User: The target is a DUF7673 domain-containing protein from Paraburkholderia.

Target sequence: MSTHDPFAAFMNKVLRGYPHNQSLIDEGRVALRRLYEFALGDTGESCVIAMVLLGLYDATRFPLPVQELRMLDRTLIDDVLRVLRMDLLAGSANIHHYFWGGEKIFEHLAKFWDFGE

Starting nanobody, numbered sequentially: QVKLEESGGGSVQAGGSLRLSCAASGHLPNVVRMGWFRQVPGKEREGVARISWNSGVTWYADSVRDRFTISQDNAKNTVYLQMNSLKLEDTAIYYCTLSKLYRGGGVEVTKVWGQGTQVTVSS

Folding the sequences together gives this model.
Amino acid sequence: MSTHDPFAAFMNKVLRGYPHNQSLIDEGRVALRRLYEFALGDTGESCVIAMVLLGLYDATRFPLPVQELRMLDRTLIDDVLRVLRMDLLAGSANIHHYFWGGEKIFEHLAKFWDFGE
Amino acid sequence: QVKLEESGGGSVQAGGSLRLSCAASGHLPNVVRMGWFRQVPGKEREGVARISWNSGVTWYADSVRDRFTISQDNAKNTVYLQMNSLKLEDTAIYYCTLSKLYRGGGVEVTKVWGQGTQVTVSS
């Protein structure tokens, strides 16, 4: 693989781009906290946000029908996109590792909505 | 139709305690949560405490955490709010709520409200 390959150069920049990756992580962590707090609400949108977070945490147990995201208002969908950019583009860890005690926090959310197998 | 029967409100001096009760009856399938909201006249209702119907997992507003405790008696379909260390700012109308979750063609949470009970905290 040559260093002149523009695709390889792009991927290296994404994987090794400290300022860009760190910005995605910083924005994503703040958005994730806002979304988690919102998911402990009592509305249909709160339930959908819970499904998004749990789907990123454990998709086998908590599948997310992507079309449900259409019901979210703009502010919520912007935060979902920030979390997705962090998780998919910058993160090297599962989403629950961005919280102290992370597995417990996501299992609490699942129980809060009575989600389970 | 769901019916909510609230009790336990009243007047108390600051630092005192009250216990609210709410019994649910009627058509109870799809219930996901019960809880309490409160409203100071002229302000929006705010969530106080919630308890998940089946798992019993709780949620509390920051303003009441460590002072209020929500609990349930599954045999009686009743939830309780134990309010300790009451402050003047806890004075409000407290509403019992019951939430149902429907999934199909979308996600909908609907809420049933009690009639409200006055809690008054005096110095």
């Amino acid at each position: 693989m040559s260093t002149h390959d523009p695709f390889a150069a792009f991927m290296n920049k994404v994987l090794r781009g400290y300022p860009h990756n760190q910005s995605l992580i910083d924005e994503g962590r703040v958005a994730l906290r806002r979304l988690y707090e919102f998911a402990l609400g009592d509305t249909g949108e709160s339930c959908v946000i819970a499904m998004v977070l749990l789907g990123l945490y454990d998709a086998t147990r908590f599948p997310l029908p992507v079309q449900e995201l259409r019901m979210l208002d703009r502010t919520l969908i912007d935060d979902v996109l920030r979390v997705l950019r962090m998780d998919l583009l910058a993160g090297s860890a599962n989403i629950h590792h961005y919280f102290w005690g992370g597995e417990k926090i996501f299992e609490h959310l699942a129980k809060f909505w009575d989600f389970g197998e | 139709q769901v019916k909510l029967e609230e009790s336990g409100g009243g007047s108390v001096q600051a630092g005192g305690s009250l216990r609210l009760s709410c019994a649910a009856s009627g058509h109870l399938p799809n219930v996901v949560r019960m809880g309490w909201f409160r409203q100071v006249p002229g302000k929006e209702r705010e969530g106080v405490a919630r308890i998940s119907w089946n798992s019993g997992v709780t949620w509390y507003a920051d303003s009441v955490r460590d002072r209020f405790t929500i609990s349930q008696d599954n045999a009686k379909n009743t939830v309780y709010l134990q309010m300790n260390s009451l402050k003047l700012e806890d004075t409000a109308i407290y509403y019992c709520t019951l939430s149902k979750l429907y999934r199909g063609g979308g996600v909908e949470v609907t809420k049933v409200w009690g009639q409200g009970t006055q809690v008054t905290v005096s110095s």

Advisor: All structures and binding effects here are computed predictions, not experimental findings.

User: The first trial is S52F/L101I. The binder's Ser52 in CDR2 touches target Phe112 and hydrogen-bonds to its backbone, while Leu101 in CDR3 meets target Cys47. Is this a predicted improvement or a regression?

Advisor: A large predicted regression. No reliable binding pose emerges. Phenylalanine may be too bulky beside Phe112, though the edits aren't tested separately.

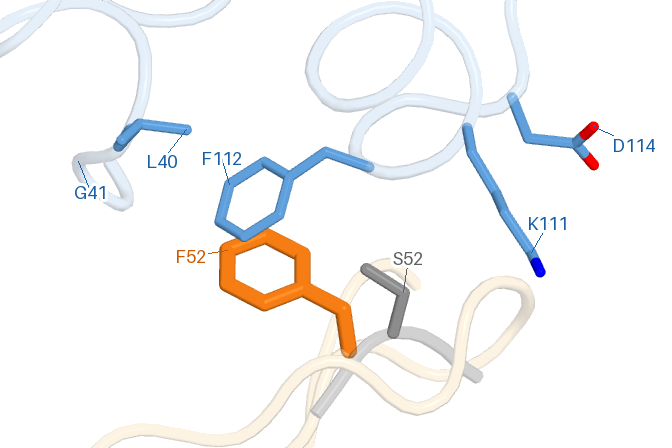
S52F near target Lys111, Phe112 and Asp114, with the old side chain gray, the new one orange and target residues blue. The close-ups each come from a single predicted structure, whose polar contacts are dashed; the text goes by what most predictions agree on, which may be fewer bonds.

User: In CDR2, Ser55 hydrogen-bonds to target Asp114 and the backbone of target Lys111. Would S55H strengthen the modelled grip?

Advisor: Yes, it strengthens predicted binding and becomes the baseline. His55 lies against both residues and keeps a hydrogen bond to Asp114. Elsewhere, binder Thr58 gains a backbone hydrogen bond to target His108, while Ser52 and Asn54 each lose a hydrogen bond. The ring probably covers more surface while still offering the carboxylate a polar partner.

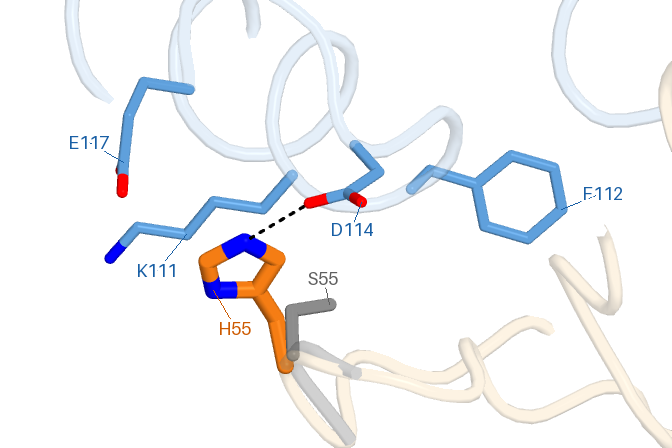
S55H beside target Lys111, Phe112 and Asp114.

User: Val32 in CDR1 now only grazes target Phe112, and Ser99 in CDR3 hydrogen-bonds to target Asp42. Is V32I/S99L expected to engage the target more strongly?

Advisor: Yes, more strongly in the model, so both edits carry forward. Ile32 reaches target Trp113 and Asp114, Leu99 contacts Asp42 and Trp113, and binder Arg50 gains a salt bridge to Asp42. Extra hydrophobic cover around Trp113 may help, but neither edit can be credited alone.

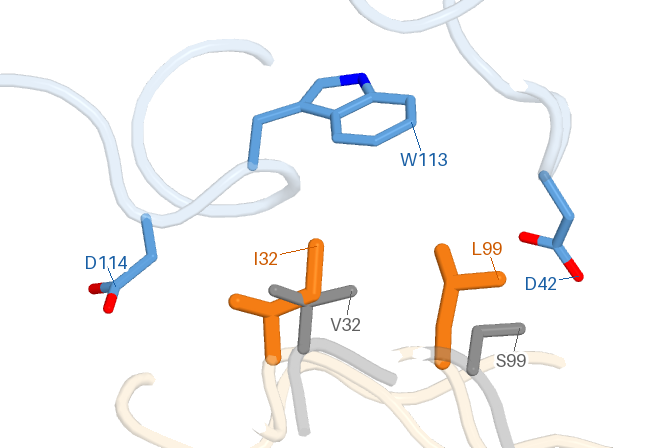
V32I/S99L with target Asp42, Trp113 and Asp114.

User: With Leu99 against target Asp42 and Trp113, would an L99I variant be predicted to outcompete the baseline?

Advisor: Plausibly not; they look evenly matched, and leucine stays. Ile99 retains only the Asp42 contact, suggesting that a similar aliphatic side chain suffices without touching Trp113.

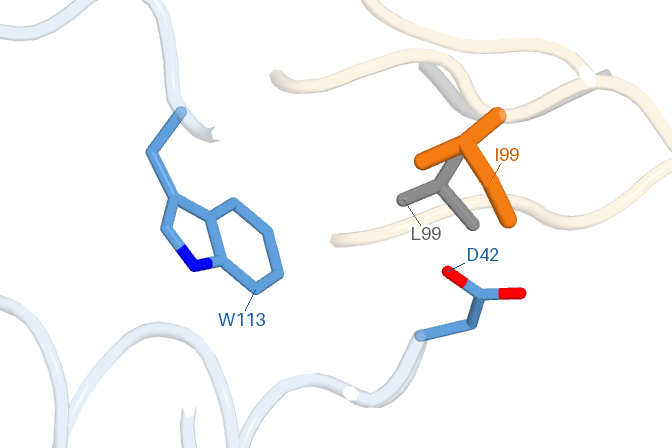
L99I near target Asp42 and Trp113.

User: Arg33 in CDR1 forms a salt bridge with target Asp42, hydrogen-bonds to the Gly41 and Phe112 backbones, and leans on Phe112 and Trp113. Thr58 in CDR2 has its backbone bond to target His108. What's the computed verdict on R33G/T58I?

Advisor: Unfavorable: far weaker predicted binding, with no dependable pose. Glycine can replace none of arginine's side-chain interactions, a likely cause, although T58I may contribute.

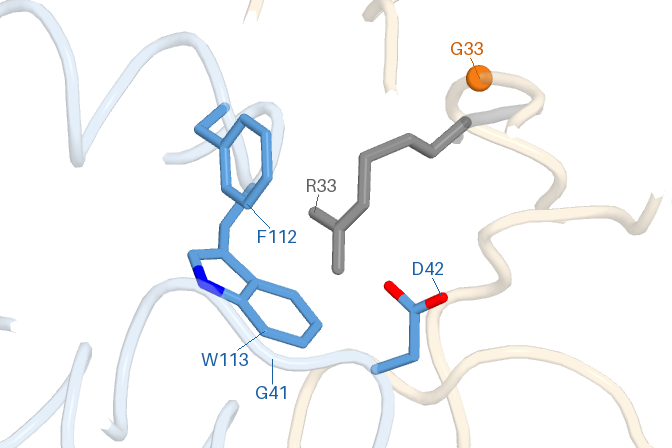
R33G laid onto the earlier design's pose, with target Gly41, Asp42, Phe112 and Trp113.

User: Binder Ile32 touches target Trp113 and Asp114, Ser52 touches Phe112, and Leu99 touches Asp42 and Trp113. Does I32D/S52T/L99Y model as an improvement or a regression?

Advisor: A large regression; the model cannot place the binder with confidence. Asp32 might be repelled by Asp114, and Tyr99 might crowd Asp42, but their effects are entangled with that of S52T.

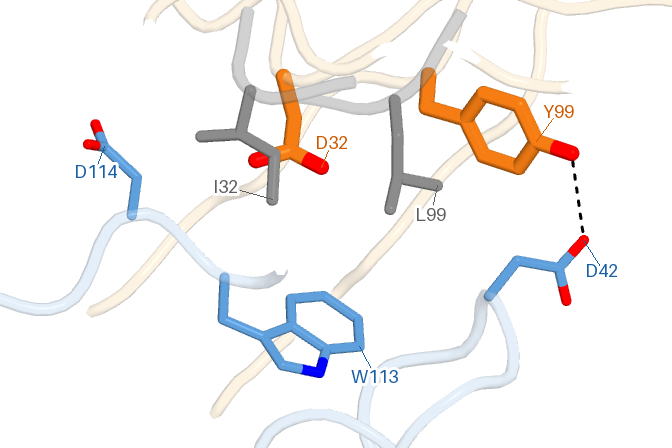
L99Y and I32D near target Asp42, Trp113 and Asp114.

User: Would S52Y/L99Q tighten the predicted grip? It replaces the binder's serine against target Phe112 and its leucine against Asp42 and Trp113.

Advisor: No, predicted binding is much weaker, and the pose is uncertain. Both trials with an aromatic at 52 fare badly, hinting at limited room, though each includes a second edit. Here, glutamine also makes position 99 polar.

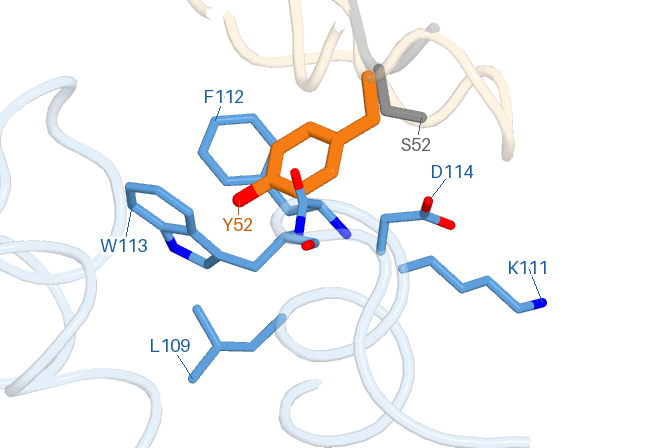
S52Y laid onto the earlier design's pose, near target Lys111, Phe112 and Trp113.

User: In CDR2, Val57 nestles against target His108, Lys111 and Phe112, and Thr58's backbone bonds to His108. Will V57S/T58P engage more strongly in the model?

Advisor: No, less strongly. Pro58 keeps the backbone bond, but Ser57 only brushes those three residues. Lost hydrophobic packing probably explains the predicted drop, although proline could also strain the backbone.

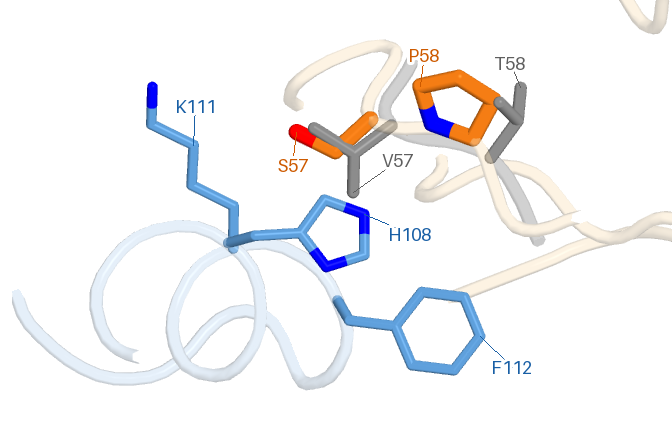
V57S/T58P beside target His108, Lys111 and Phe112.

User: Gly106 in CDR3 makes only slight contact with target Glu68. Would a G106D variant be expected to outcompete the baseline?

Advisor: No, it would plausibly lose by a wide margin, and no convincing pose is found. Aspartate may repel Glu68, or the loop may need glycine's small size and flexibility.

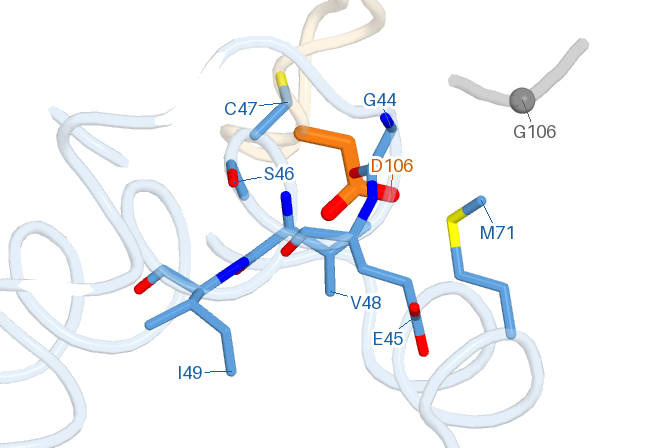
G106D laid onto the earlier design's pose, near target Gly44, Cys47, Val48 and Met71.

User: Binder Arg33 links target Gly41, Asp42, Phe112 and Trp113, while Val109 in CDR3 rests on target Thr43 and Gly44. What's the predicted verdict on R33Y/V109A?

Advisor: Unfavorable: far weaker computed binding, without a trustworthy pose. Tyrosine cannot form the salt bridge and alanine offers less packing surface, so either could matter.

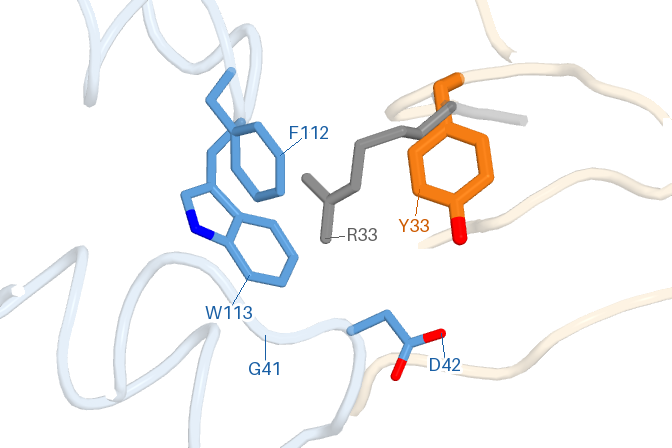
R33Y near target Gly41, Asp42, Phe112 and Trp113.

User: L99H replaces the binder's leucine against target Asp42 and Trp113. Is that a predicted improvement or a regression?

Advisor: A large predicted regression. His99 touches only Asp42, and binder Arg33 and Arg50 both lose their salt bridges to it, despite added packing elsewhere in CDR3. Isoleucine gives up Trp113 harmlessly, so the likelier problem is the ring disturbing the charge pairs.

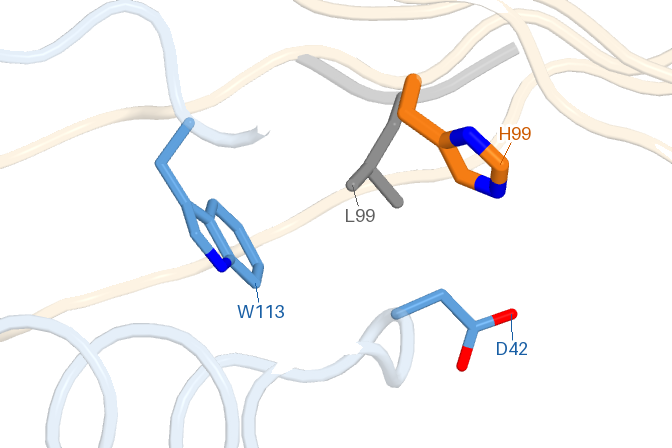
L99H with target Asp42 and Trp113.

User: R33K keeps the positive charge where binder Arg33 pairs with target Asp42 and contacts Gly41, Phe112 and Trp113. Would it strengthen the modelled grip?

Advisor: No, it greatly weakens predicted binding. Lys33 retains only contact with Phe112, and Thr58 loses its bond to target His108. Charge alone seems insufficient: arginine's flat guanidinium group can donate hydrogen bonds in several directions while lying against aromatic rings.

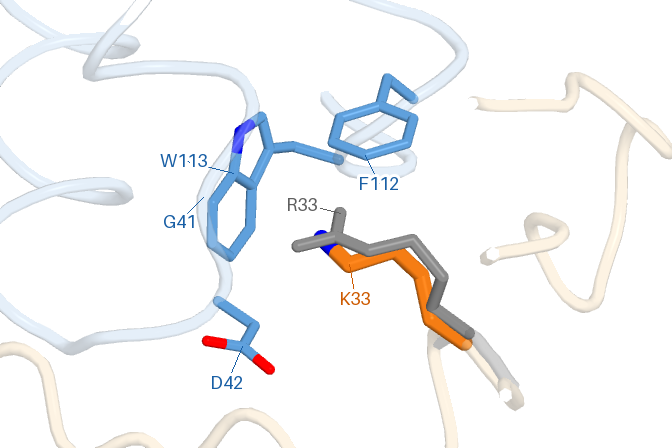
R33K among target Gly41, Asp42, Phe112 and Trp113.

User: Binder Ile32 meets target Trp113 and Asp114, and Arg33 holds Gly41, Asp42, Phe112 and Trp113. Arg50 in CDR2 also pairs with Asp42, bonds to the Leu40 backbone and touches Phe112. Is I32P/R33S/R50Y expected to engage more strongly?

Advisor: No, far less strongly in the model, which settles on no pose. Removing two of Asp42's positive partners is a likely cause, and proline may also distort CDR1.

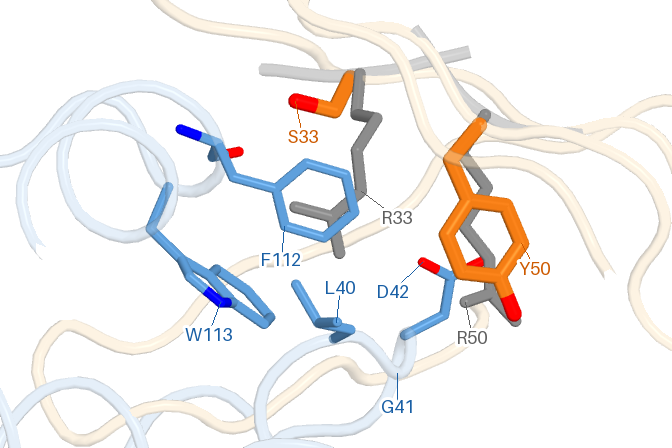
R50Y and R33S laid onto the earlier design's pose, near target Leu40, Asp42 and Phe112.

User: Trp59 in CDR2 covers target Leu40 and Phe112. In CDR3, Leu101 touches target Cys47, and Val107 touches Cys47, Val48 and Met51. Would W59L/L101R/V107S be predicted to outcompete the baseline?

Advisor: Yes, plausibly it would, and all three edits join the baseline. Leu59 keeps both contacts. Arg101 hydrogen-bonds to the backbone of target Trp113 and lies against Phe115, while Ser107 keeps Cys47 and hydrogen-bonds to target Glu68. The new polar bonds may outweigh the lost packing, though the individual contributions are unresolved.

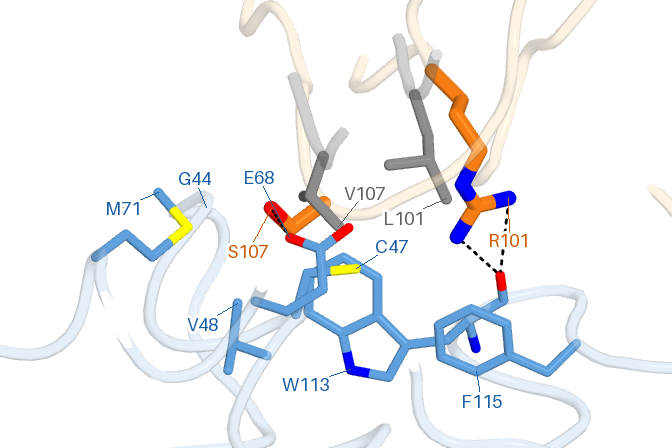
V107S and L101R near target Cys47, Glu68, Trp113 and Phe115.

User: On this baseline, Leu99 still touches target Asp42 and Trp113. What's the computed verdict on L99Y alone?

Advisor: Unfavorable: much weaker predicted binding. Tyr99 hydrogen-bonds to Asp42 but leaves Trp113. Despite some gains elsewhere, the binder's Lys111 loses its salt bridge to Asp42, and Ser52 and His55 lose packing. As with histidine, a ring here appears to upset Asp42's charge pairing.

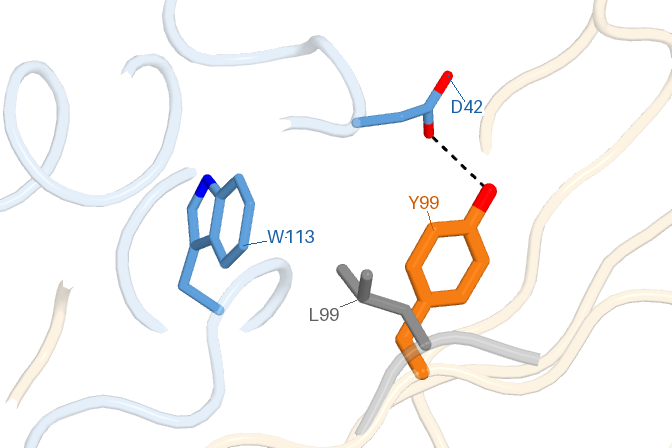
L99Y beside target Asp42 and Trp113.

User: Binder Arg33 still ties together target Gly41, Asp42, Phe112 and Trp113. Does R33N model as an improvement or a regression?

Advisor: A large predicted regression. Asn33 merely skims Phe112, and binder Arg50 loses its Asp42 salt bridge while gaining a bond to the Gly41 backbone. Asparagine seems to lack both the reach and the charge this site needs.

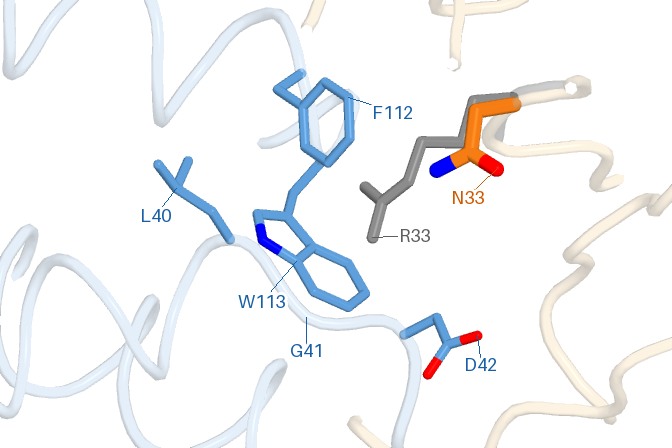
R33N near target Gly41, Asp42, Phe112 and Trp113.

User: Which design is best overall?

Advisor: The one carrying V32I/S55H/W59L/S99L/L101R/V107S, which has a confidently modelled interface and is predicted to bind far better than the start.

Final sequence: QVKLEESGGGSVQAGGSLRLSCAASGHLPNVIRMGWFRQVPGKEREGVARISWNHGVTLYADSVRDRFTISQDNAKNTVYLQMNSLKLEDTAIYYCTLLKRYRGGGSEVTKVWGQGTQVTVSS

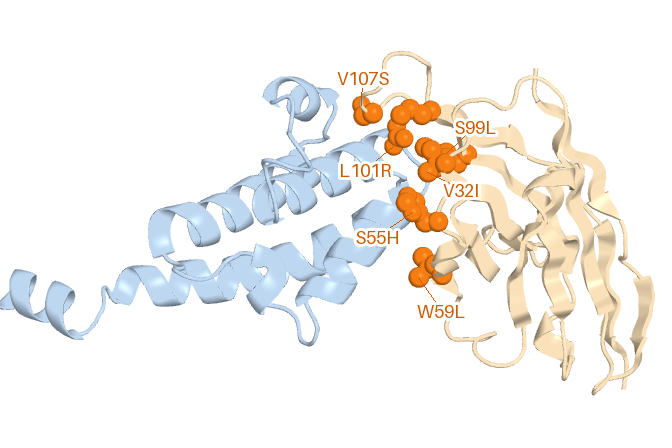
The final complex, with the target pale blue, the binder pale orange and side chains that differ from the start as orange spheres.

User: What does this target want from a binder?

Advisor: The predictions favor positive charge around target Asp42, supplied by binder Arg33, Arg50 and Lys111, along with close packing on target Phe112 and Trp113. Arg33 does both, and even lysine cannot replace it. Binder position 99 suits leucine or isoleucine, and 55 favors histidine over serine beside target Asp114.

With less certainty, since these edits come in groups, the predictions favor a small residue at binder position 52, hydrophobic side chains at 32, 57 and 59, and hydrogen-bond donors at 101 and 107. They argue against replacing Arg33, putting a ring at 99, introducing aspartate at 106 and, probably, adding bulk at 52.